Client: Which surface does this 94-residue minibinder cover on its target, the bacterial hydrogenase maturation factor HypA?

Consultant: It spans the target's N-terminus and first helix, neighbouring loops, hydrophobic strand residues and a short helix. All structures and binding effects here are computed, not measured.

Client: The target sequence is: MHELPVTRSILGIVLKHAESNGVERVHTIDLSIGALSDLESEWLQDYFDHLSRGTVAEGAKLRVQRSSLKFRCEACAQEFTAAREELAGALCPGCGSRDAAVVGGTGYRVESMEAE

The starting binder is: QDSARIVPNDDKYIFFVHNQVFEDFVDPSLIRYDKKKKEIKDLTPPGKLGYGPIISIEYKDDVFYVLTKEGLYFVFKNDGDEFIELSKEQVGPQ

Here is the predicted structure of the unmutated complex.
Amino acid sequence: MHELPVTRSILGIVLKHAESNGVERVHTIDLSIGALSDLESEWLQDYFDHLSRGTVAEGAKLRVQRSSLKFRCEACAQEFTAAREELAGALCPGCGSRDAAVVGGTGYRVESMEAE
Amino acid sequence: QDSARIVPNDDKYIFFVHNQVFEDFVDPSLIRYDKKKKEIKDLTPPGKLGYGPIISIEYKDDVFYVLTKEGLYFVFKNDGDEFIELSKEQVGPQ
């Protein structure tokens, strides 16, 4: 599925940062995952555990949060956000239009990590 | 970075195309959001789009019409339980 490419990319980002900062061990990695992702936290952790073996990130815990989508209203250009659970009723707060373009909130991001 | 857009839809669903960018490739997805259940479902045809962005998509009468940057034109139905290929052709250089 899509889990392996994302997990490999996350590990690469973590290891590059760890190398640049002289990190000996990574304990926790804070991730944001886009609102449209079907990734499950448990599966992501399992793939990460396998890929990170033998690295300074081995055994690190992934703490996963889900981003909101960011929209720009096509009618009035106001930007707004909606969480996945809010998408069904999401309207532009400025004008009430349902016409919107997605402008963010779709990718994954390593937000921080706890390391020594 | 990656991109996403809404596919013209009906009142029951919102459809999204998500082109997720990695260092060496783009992984396209077709995502259905069920407004009532507040759930997403990956409707991307299994193994069928290759690695390259979806550049054009239409949805009409339960049929998806997808064009990828690599020239794959794919017409199919997918309701989340059953995938039906209607046609598939390479339009342009291999």

Consultant: Each candidate is compared with its parent, the best design so far. Substituted residues are always the binder's, and their contact partners the target's.

Client: Summarise the binding consequence of Gln20Asn + Phe22Val + Tyr33Glu + Asp42Ile. Gln20 touches target Tyr108; Phe22 covers Pro5, Val6, Ser9 and Tyr108; Tyr33 meets Arg84, Leu87 and Ala88; Asp42 hydrogen-bonds to His2.

Consultant: Greatly reduced predicted binding, with no reliable placement. Removing two aromatic rings probably strips away much of the packing.

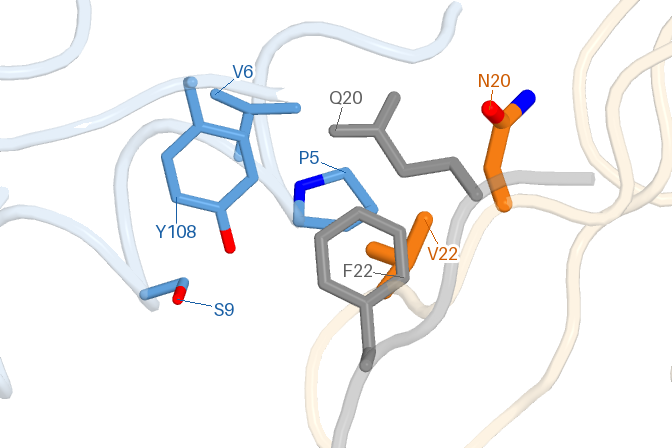
Phe22Val and Gln20Asn, overlaid on the parent's pose near target Pro5 and Tyr108, with old side chains gray, new ones orange and target residues blue. Only one of the repeated predictions is pictured each time, with dashes for its possible hydrogen bonds; the text counts only contacts that most of the models share.

Client: Give me a call on Tyr33Phe + Ile40Leu + Thr44Asp: keep, cut, or indifferent? Tyr33 hydrogen-bonds to target Arg84's backbone, strand residue Ile40 touches Leu36, Asp38 and Arg84, and Thr44 has no steady partner.

Consultant: Cut; predicted binding worsens. Asp44 gains a hydrogen bond to His2, but Leu40 loses Asp38. Phe33 still packs yet lacks the hydrogen-bonding hydroxyl, a plausible cost.

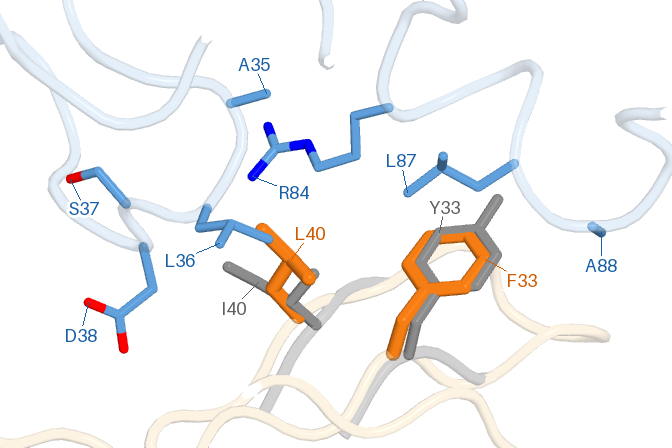
Tyr33Phe and Ile40Leu near target Leu36, Asp38 and Arg84.

Client: What happens to affinity with His18Tyr + Phe22Tyr + Tyr33Phe? His18 hydrogen-bonds to target Thr106's backbone, while the two rings lie against target helices.

Consultant: Predicted affinity falls sharply, and no dependable pose emerges. Crowding at 18 or the missing hydroxyl at 33 could contribute.

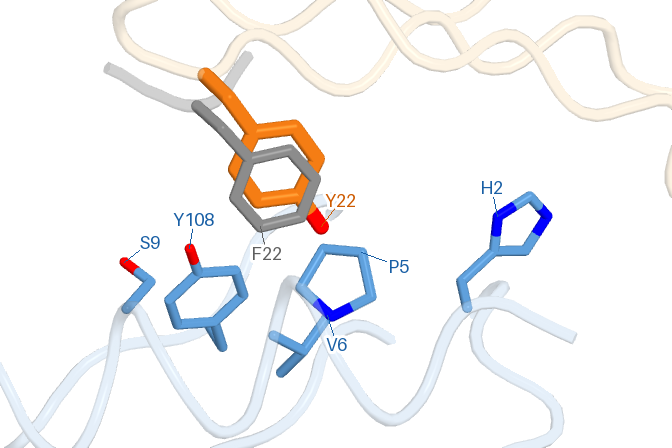
Phe22Tyr near target Pro5, Val6 and Tyr108.

Client: Would Pro8Ala + Ile40Val + Glu58Lys make the binder better? Only Ile40 has steady contacts, with target Leu36, Asp38 and Arg84.

Consultant: Probably, yes, by a large predicted margin; this becomes the parent. Val40 keeps Asp38 and Arg84, while Ala8 and Lys58 make no steady contact. Binder Asn9 now hydrogen-bonds to target Arg98's backbone, and Asp11 forms a salt bridge with that arginine. Removing proline may let the first strand settle, though no substitution is tested alone.

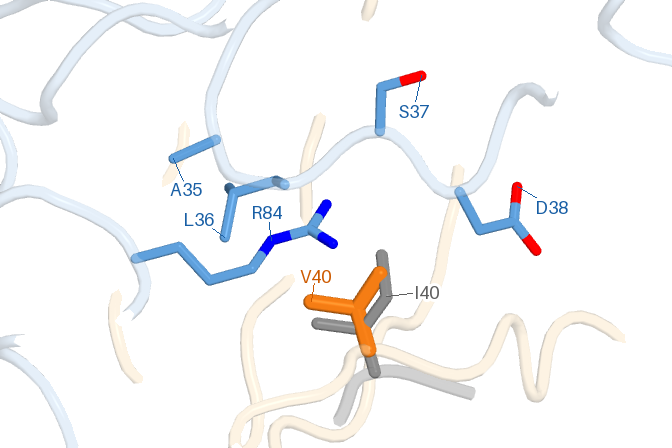
Ile40Val near target Leu36, Asp38 and Arg84.

Client: So if I introduce Phe16Leu + Phe25Leu + Tyr33Met + Val40Ile, does binding go down? Phe16 sits against target Leu36, Leu69, Phe71 and Val102, Phe25 against Pro5, and Tyr33 and Val40 against Arg84.

Consultant: Yes, it drops steeply in the prediction, and the binder shifts. Leu16 only grazes its patch, Leu25 leaves Pro5, Met33 loses Arg84 and Ile40 loses Asp38. The smaller side chains probably cannot replace broad rings.

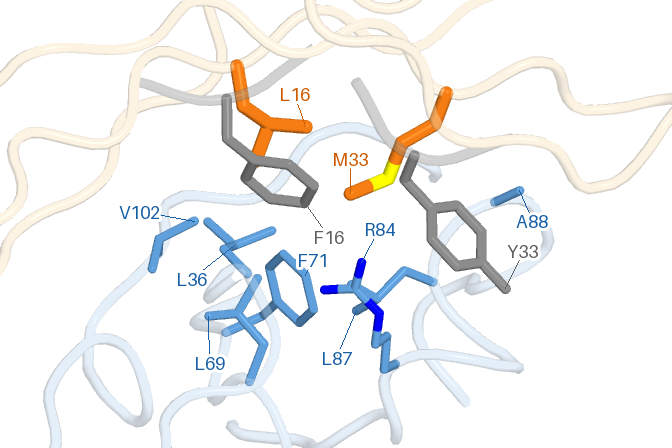
Tyr33Met and Phe16Leu near target Leu36, Arg84 and Val102.

Client: I would like to learn whether Pro45Glu + Tyr51Glu + Lys88Ser + Gly92Pro is expected to keep, gain or lose binding. None of these positions steadily touches the target.

Consultant: Likely to gain binding, so this is the new parent. Glu45 just brushes target His2, and the others stay clear. Elsewhere, binder Ile6 reaches Phe71 and Ser29 hydrogen-bonds to Met1's backbone. The benefit may be indirect, through the binder's shape.

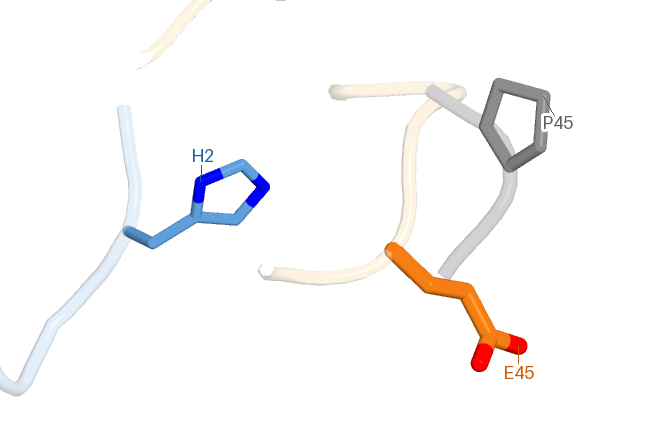
Pro45Glu near target His2, with the old binder overlaid on the new pose.

Client: Summarise the effect of Ile6Val + Ala8Pro + Val40Ile + Gly52Ala. Ile6 rests on target Phe71 and Ala100, Val40 on Leu36 and Arg84; the others lack partners.

Consultant: Much weaker predicted binding. Ile40 adds Asp38, but Val6 hardly reaches its partners, and binder Asp2 loses its hydrogen bonds to Thr106 and Gly107. A shorter side chain and the restored proline may unsettle the first strand.

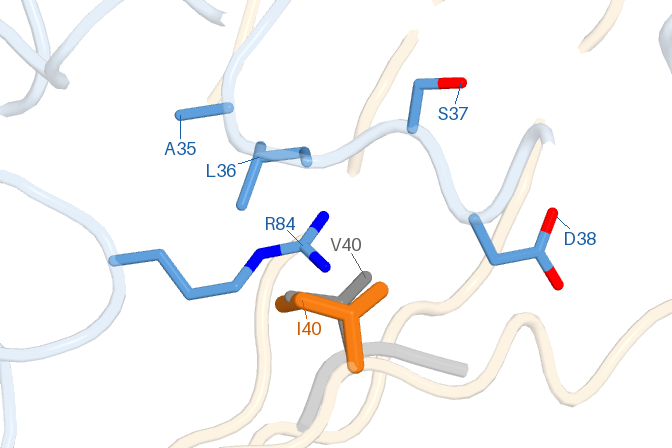
Val40Ile near target Leu36, Asp38 and Arg84.

Client: Keep, cut, or indifferent on Arg5Ser + Asp10Met + Gln20Arg + Lys35Glu? Arg5 grazes target Val102, Asp10 grazes Arg98, Gln20 touches Met1 and Tyr108, and Lys35 touches Ala88 near the like-charged Arg98.

Consultant: Cut; predicted binding worsens greatly. Glu35 keeps Ala88 and removes the charge conflict, but Ser5 and Met10 lose contact and Arg20 moves to His2. Binder Asp2's hydrogen bonds also go, and these losses probably outweigh any relief.

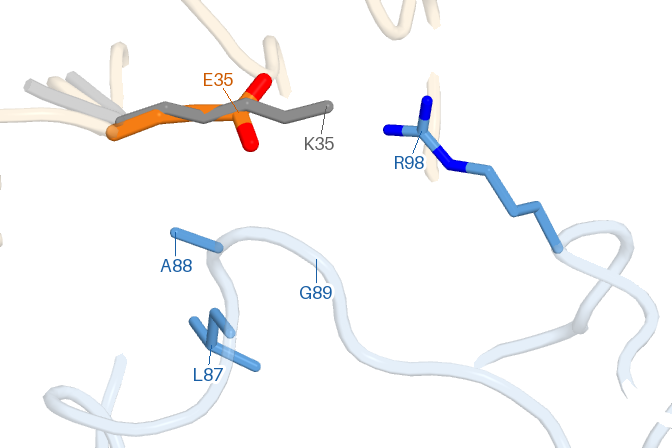
Lys35Glu near target Ala88 and Arg98.

Client: What happens to affinity with Ala4Val + Arg5Leu + Ile6Leu + Asn9Leu? Along the first strand, Ala4 meets target Val102 and Thr106, Arg5 brushes Val102, Ile6 meets Phe71 and Ala100, and Asn9 bonds to Arg98.

Consultant: Predicted affinity falls a long way. Val4 adds Leu36, but Leu6 only skims Ala100, while Leu5, Leu9 and binder Asp2 let go. Shape and hydrogen bonding seem to matter more here than added hydrophobicity.

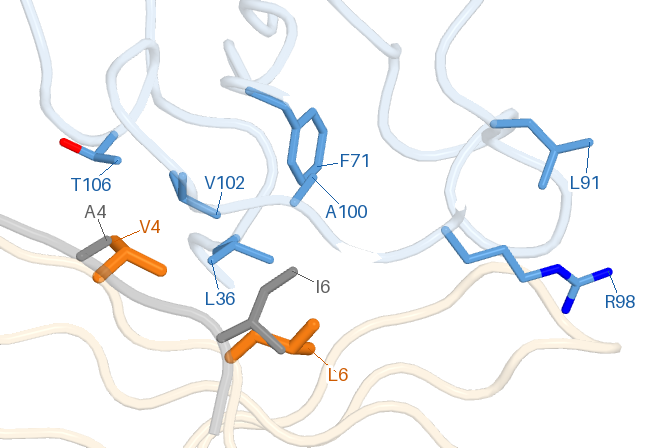
Ala4Val and Ile6Leu near target Phe71, Ala100 and Val102.

Client: Would Asp2Trp + Phe22Trp + Asp27Val + Asp42Glu improve it? Asp2 bonds to target Thr106 and Gly107, Phe22 covers the first helix and Tyr108, Asp27 bonds to His2, and Asp42 to Met1 and His2.

Consultant: Probably not; the prediction looks far worse. Trp2 finds no partner, Trp22 keeps only Pro5 and Val6, and neither Val27 nor Glu42 hydrogen-bonds to His2. Losing so many polar links is a likely cause.

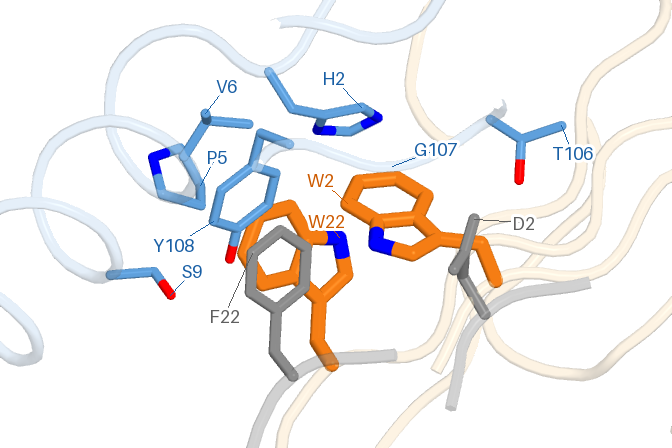
Phe22Trp and Asp2Trp near target Pro5, Thr106 and Tyr108.

Client: If I introduce Lys41Pro + Asp42Tyr + Glu45Val, does binding go down? Lys41 brushes target Asp38, Glu45 brushes His2, and Asp42 hydrogen-bonds to Met1, His2 and Asp38.

Consultant: Yes, predicted binding drops. Pro41 and Val45 lose contact, and Tyr42 leans on His2 and Asp38 without hydrogen bonds. Aspartate's bonds may outweigh its repulsion from Asp38, and proline may distort the strand.

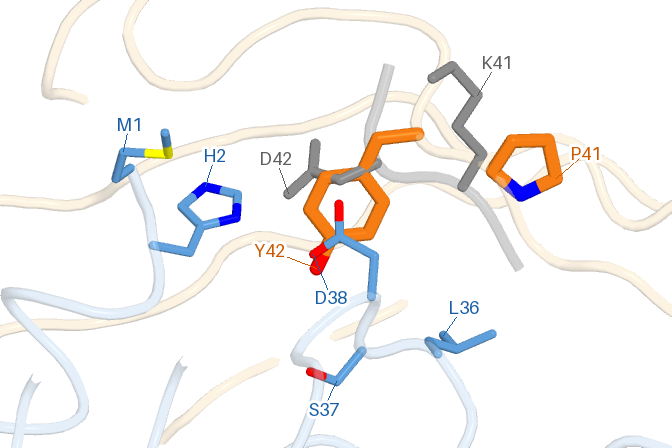
Asp42Tyr and Lys41Pro near target Met1, His2 and Asp38.

Client: Is Asp2Val + Phe16Leu + Tyr33Phe expected to keep, gain or lose binding? Asp2 holds target Thr106 and Gly107, Phe16 the hydrophobic patch, and Tyr33 the backbone of Arg84.

Consultant: Likely to lose a great deal. Val2 merely grazes Ala101 and Val102, Leu16 retains only Leu36, and Phe33 packs without its hydrogen bond. Three anchors appear to weaken together.

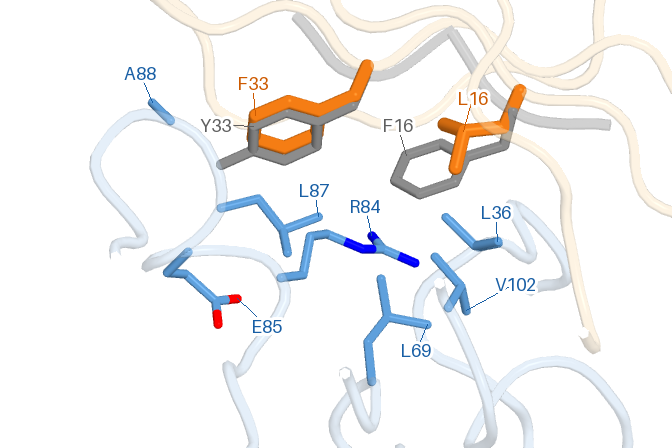
Tyr33Phe and Phe16Leu near target Leu36, Arg84 and Val102.

Client: Summarise Ile6Phe + Ile14Leu + Ile31Lys + Val40Ile. Ile6 contacts target Phe71 and Ala100, Ile14 contacts Leu87, Ile31 contacts Leu36, and Val40 contacts Leu36 and Arg84.

Consultant: Strongly reduced predicted binding. Leu14 keeps Leu87, Lys31 bonds to Leu36's backbone, and Ile40 adds Ser37 and Asp38. However, Phe6 scarcely touches the target, and binder Asn9 and Asp11 release Arg98. The ring may fit poorly and displace that strand.

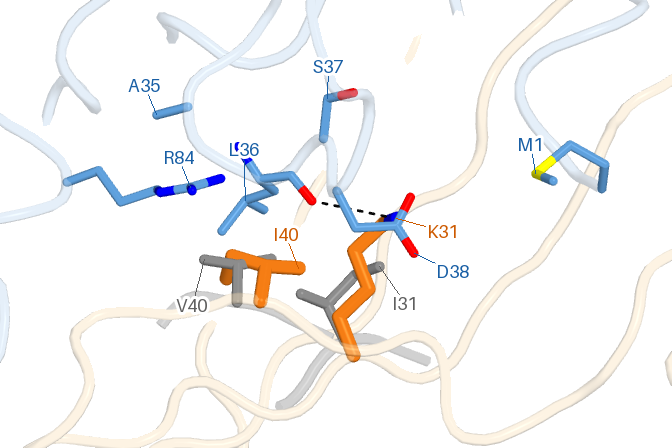
Val40Ile and Ile31Lys near target Leu36, Asp38 and Arg84.

Client: Your call on Ile6Thr + Phe16Ala + Val40Phe + Pro46Glu? Ile6 and Phe16 share target Phe71, Val40 lies against Leu36 and Arg84, and Pro46 against His2.

Consultant: Cut; predicted binding is far worse, with no trustworthy pose. Ala16 and Thr6 probably leave the hydrophobic patch underfilled, and Phe40 may crowd its site.

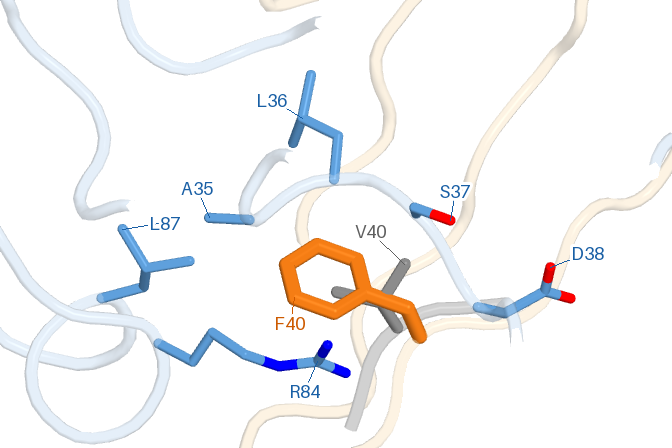
Val40Phe near target Leu36 and Arg84.

Client: What happens to affinity with Ala4Arg + Asn9Leu + Asp10Glu + Gln20Met? Ala4 touches target Val102 and Thr106, Asn9 bonds to Arg98, Asp10 brushes it, and Gln20 touches Met1 and Tyr108.

Consultant: Predicted affinity falls heavily. Arg4 only grazes Glu74 and Val102, Leu9 and Glu10 miss Arg98, and Met20 keeps just Tyr108. Binder Asp2 detaches too, perhaps because arginine is too long for the nearby site.

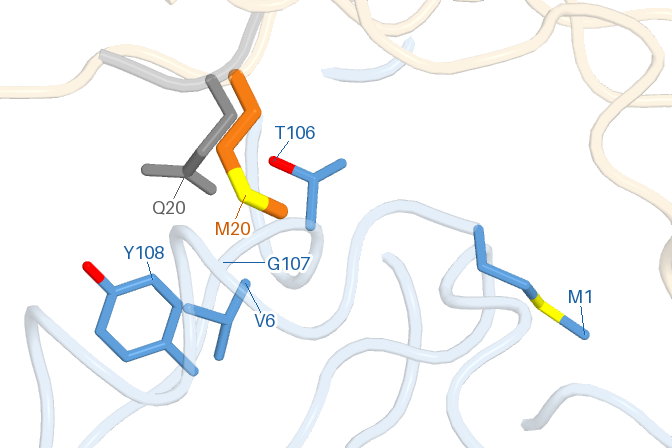
Gln20Met near target Met1 and Tyr108.

Client: Would Arg5Trp + Asp11Val + His18Phe + Pro46Leu be better? Arg5 skims target Val102, Asp11 pairs with Arg98, His18 touches Met1 and Thr106, and Pro46 touches His2.

Consultant: Probably not; it is predicted to be much worse. Phe18 trades Met1 for Leu36, the other three have no steady partner, and binder Asp2 loses its bonds. The missing salt bridge plausibly contributes.

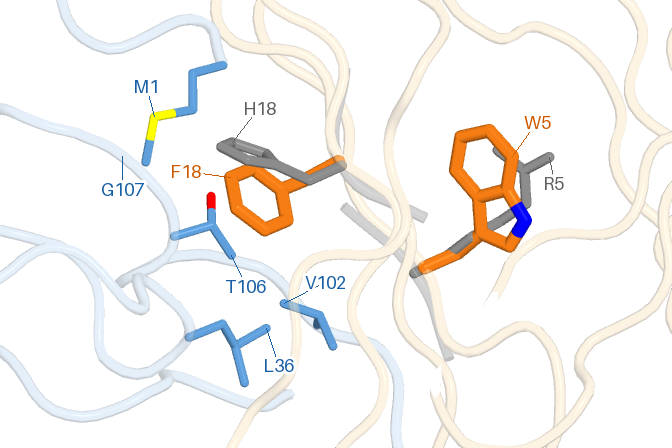
His18Phe and Arg5Trp near target Leu36, Val102 and Thr106.

Client: So with Phe22Trp + Phe25Trp + Asp42Leu + Glu45Arg, does binding go down? Both rings rest on target Pro5, Asp42 bonds to Met1 and His2, and Glu45 brushes His2.

Consultant: Yes, it drops in the prediction. Trp22 loses Ser9 and Tyr108, Trp25 hardly meets Pro5, Leu42 touches only Asp38, and Arg45 has no partner. Binder Asp27 also releases His2. The larger rings seem to fit less well, while the N-terminus loses polar partners.

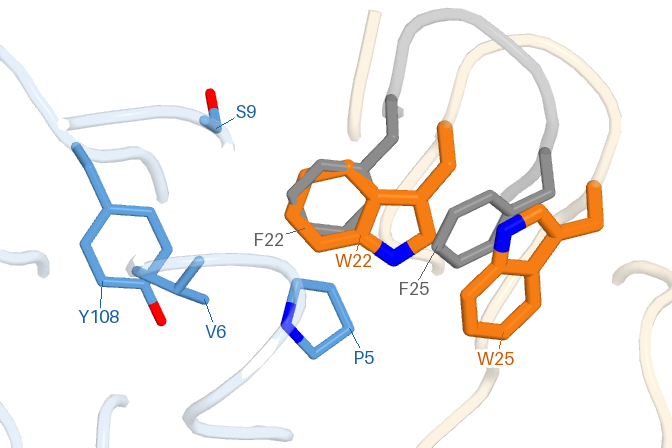
Phe22Trp and Phe25Trp near target Pro5, Ser9 and Tyr108.

Client: Should Asp10Thr + Phe22Tyr + Asp27Glu + Val40Ile keep, gain or lose binding? Asp10 grazes target Arg98, Phe22 covers the first helix and Tyr108, Asp27 bonds to His2, and Val40 touches Leu36 and Arg84.

Consultant: Likely to keep it, so the parent stays. Thr10, Tyr22 and Ile40 preserve the old contacts. Glu27 adds Met1 and a bond to His2's backbone, perhaps offsetting binder Asp42's lost bond to His2. This suggests Tyr22 and Ile40 do not by themselves explain the earlier losses.

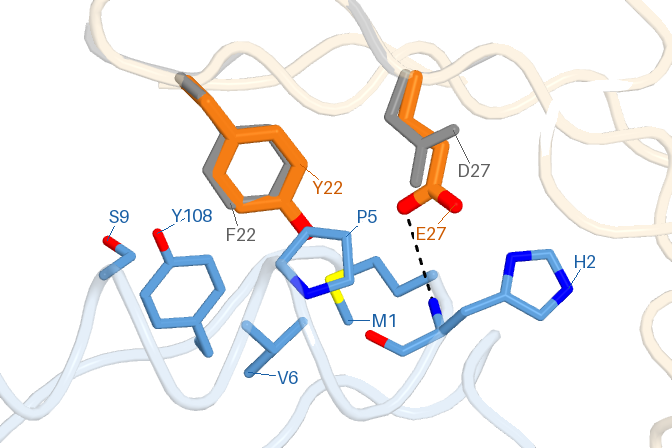
Phe22Tyr and Asp27Glu near target His2, Pro5 and Tyr108.

Client: Which design is best overall?

Consultant: The one carrying Pro8Ala + Ile40Val + Glu58Lys and Pro45Glu + Tyr51Glu + Lys88Ser + Gly92Pro. It has a confidently modelled interface and far better predicted binding than the start.

Its sequence is: QDSARIVANDDKYIFFVHNQVFEDFVDPSLIRYDKKKKEVKDLTEPGKLGEGPIISIKYKDDVFYVLTKEGLYFVFKNDGDEFIELSSEQVPPQ

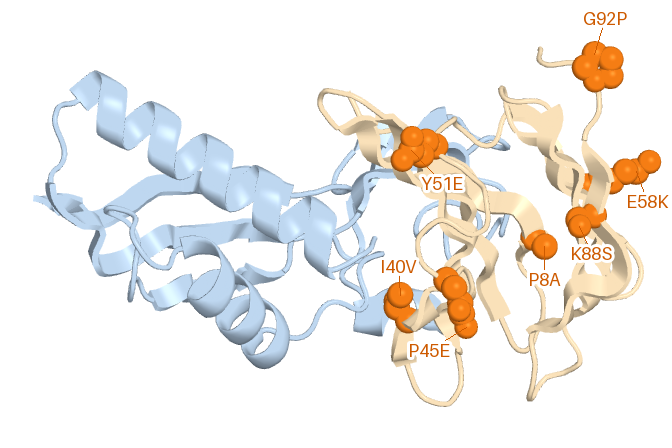
The final complex, target pale blue and binder pale orange, with side chains that differ from the start as orange spheres.

Client: What does this target want from a binder?

Consultant: The predictions favor well-fitted hydrophobic side chains bordered by polar anchors. Binder Phe16 and Ile6 cover the patch around target Phe71, with a small Ala4 against Val102. Phenylalanine or tyrosine at 22, with Phe25, covers the first helix. Tyr33 supplies packing and a hydroxyl at target Arg84, and valine or isoleucine suits 40.

Among polar contacts, they favor binder Asp2 at target Thr106 and Gly107, Asn9 and Asp11 at Arg98, and an acid at 27 plus Asp42 at the N-terminus.

They disfavor shrinking Phe16, tryptophan at 22, proline at 8, and hydrophobic replacements for the polar anchors. Since substitutions come in groups, each single-position preference remains an inference.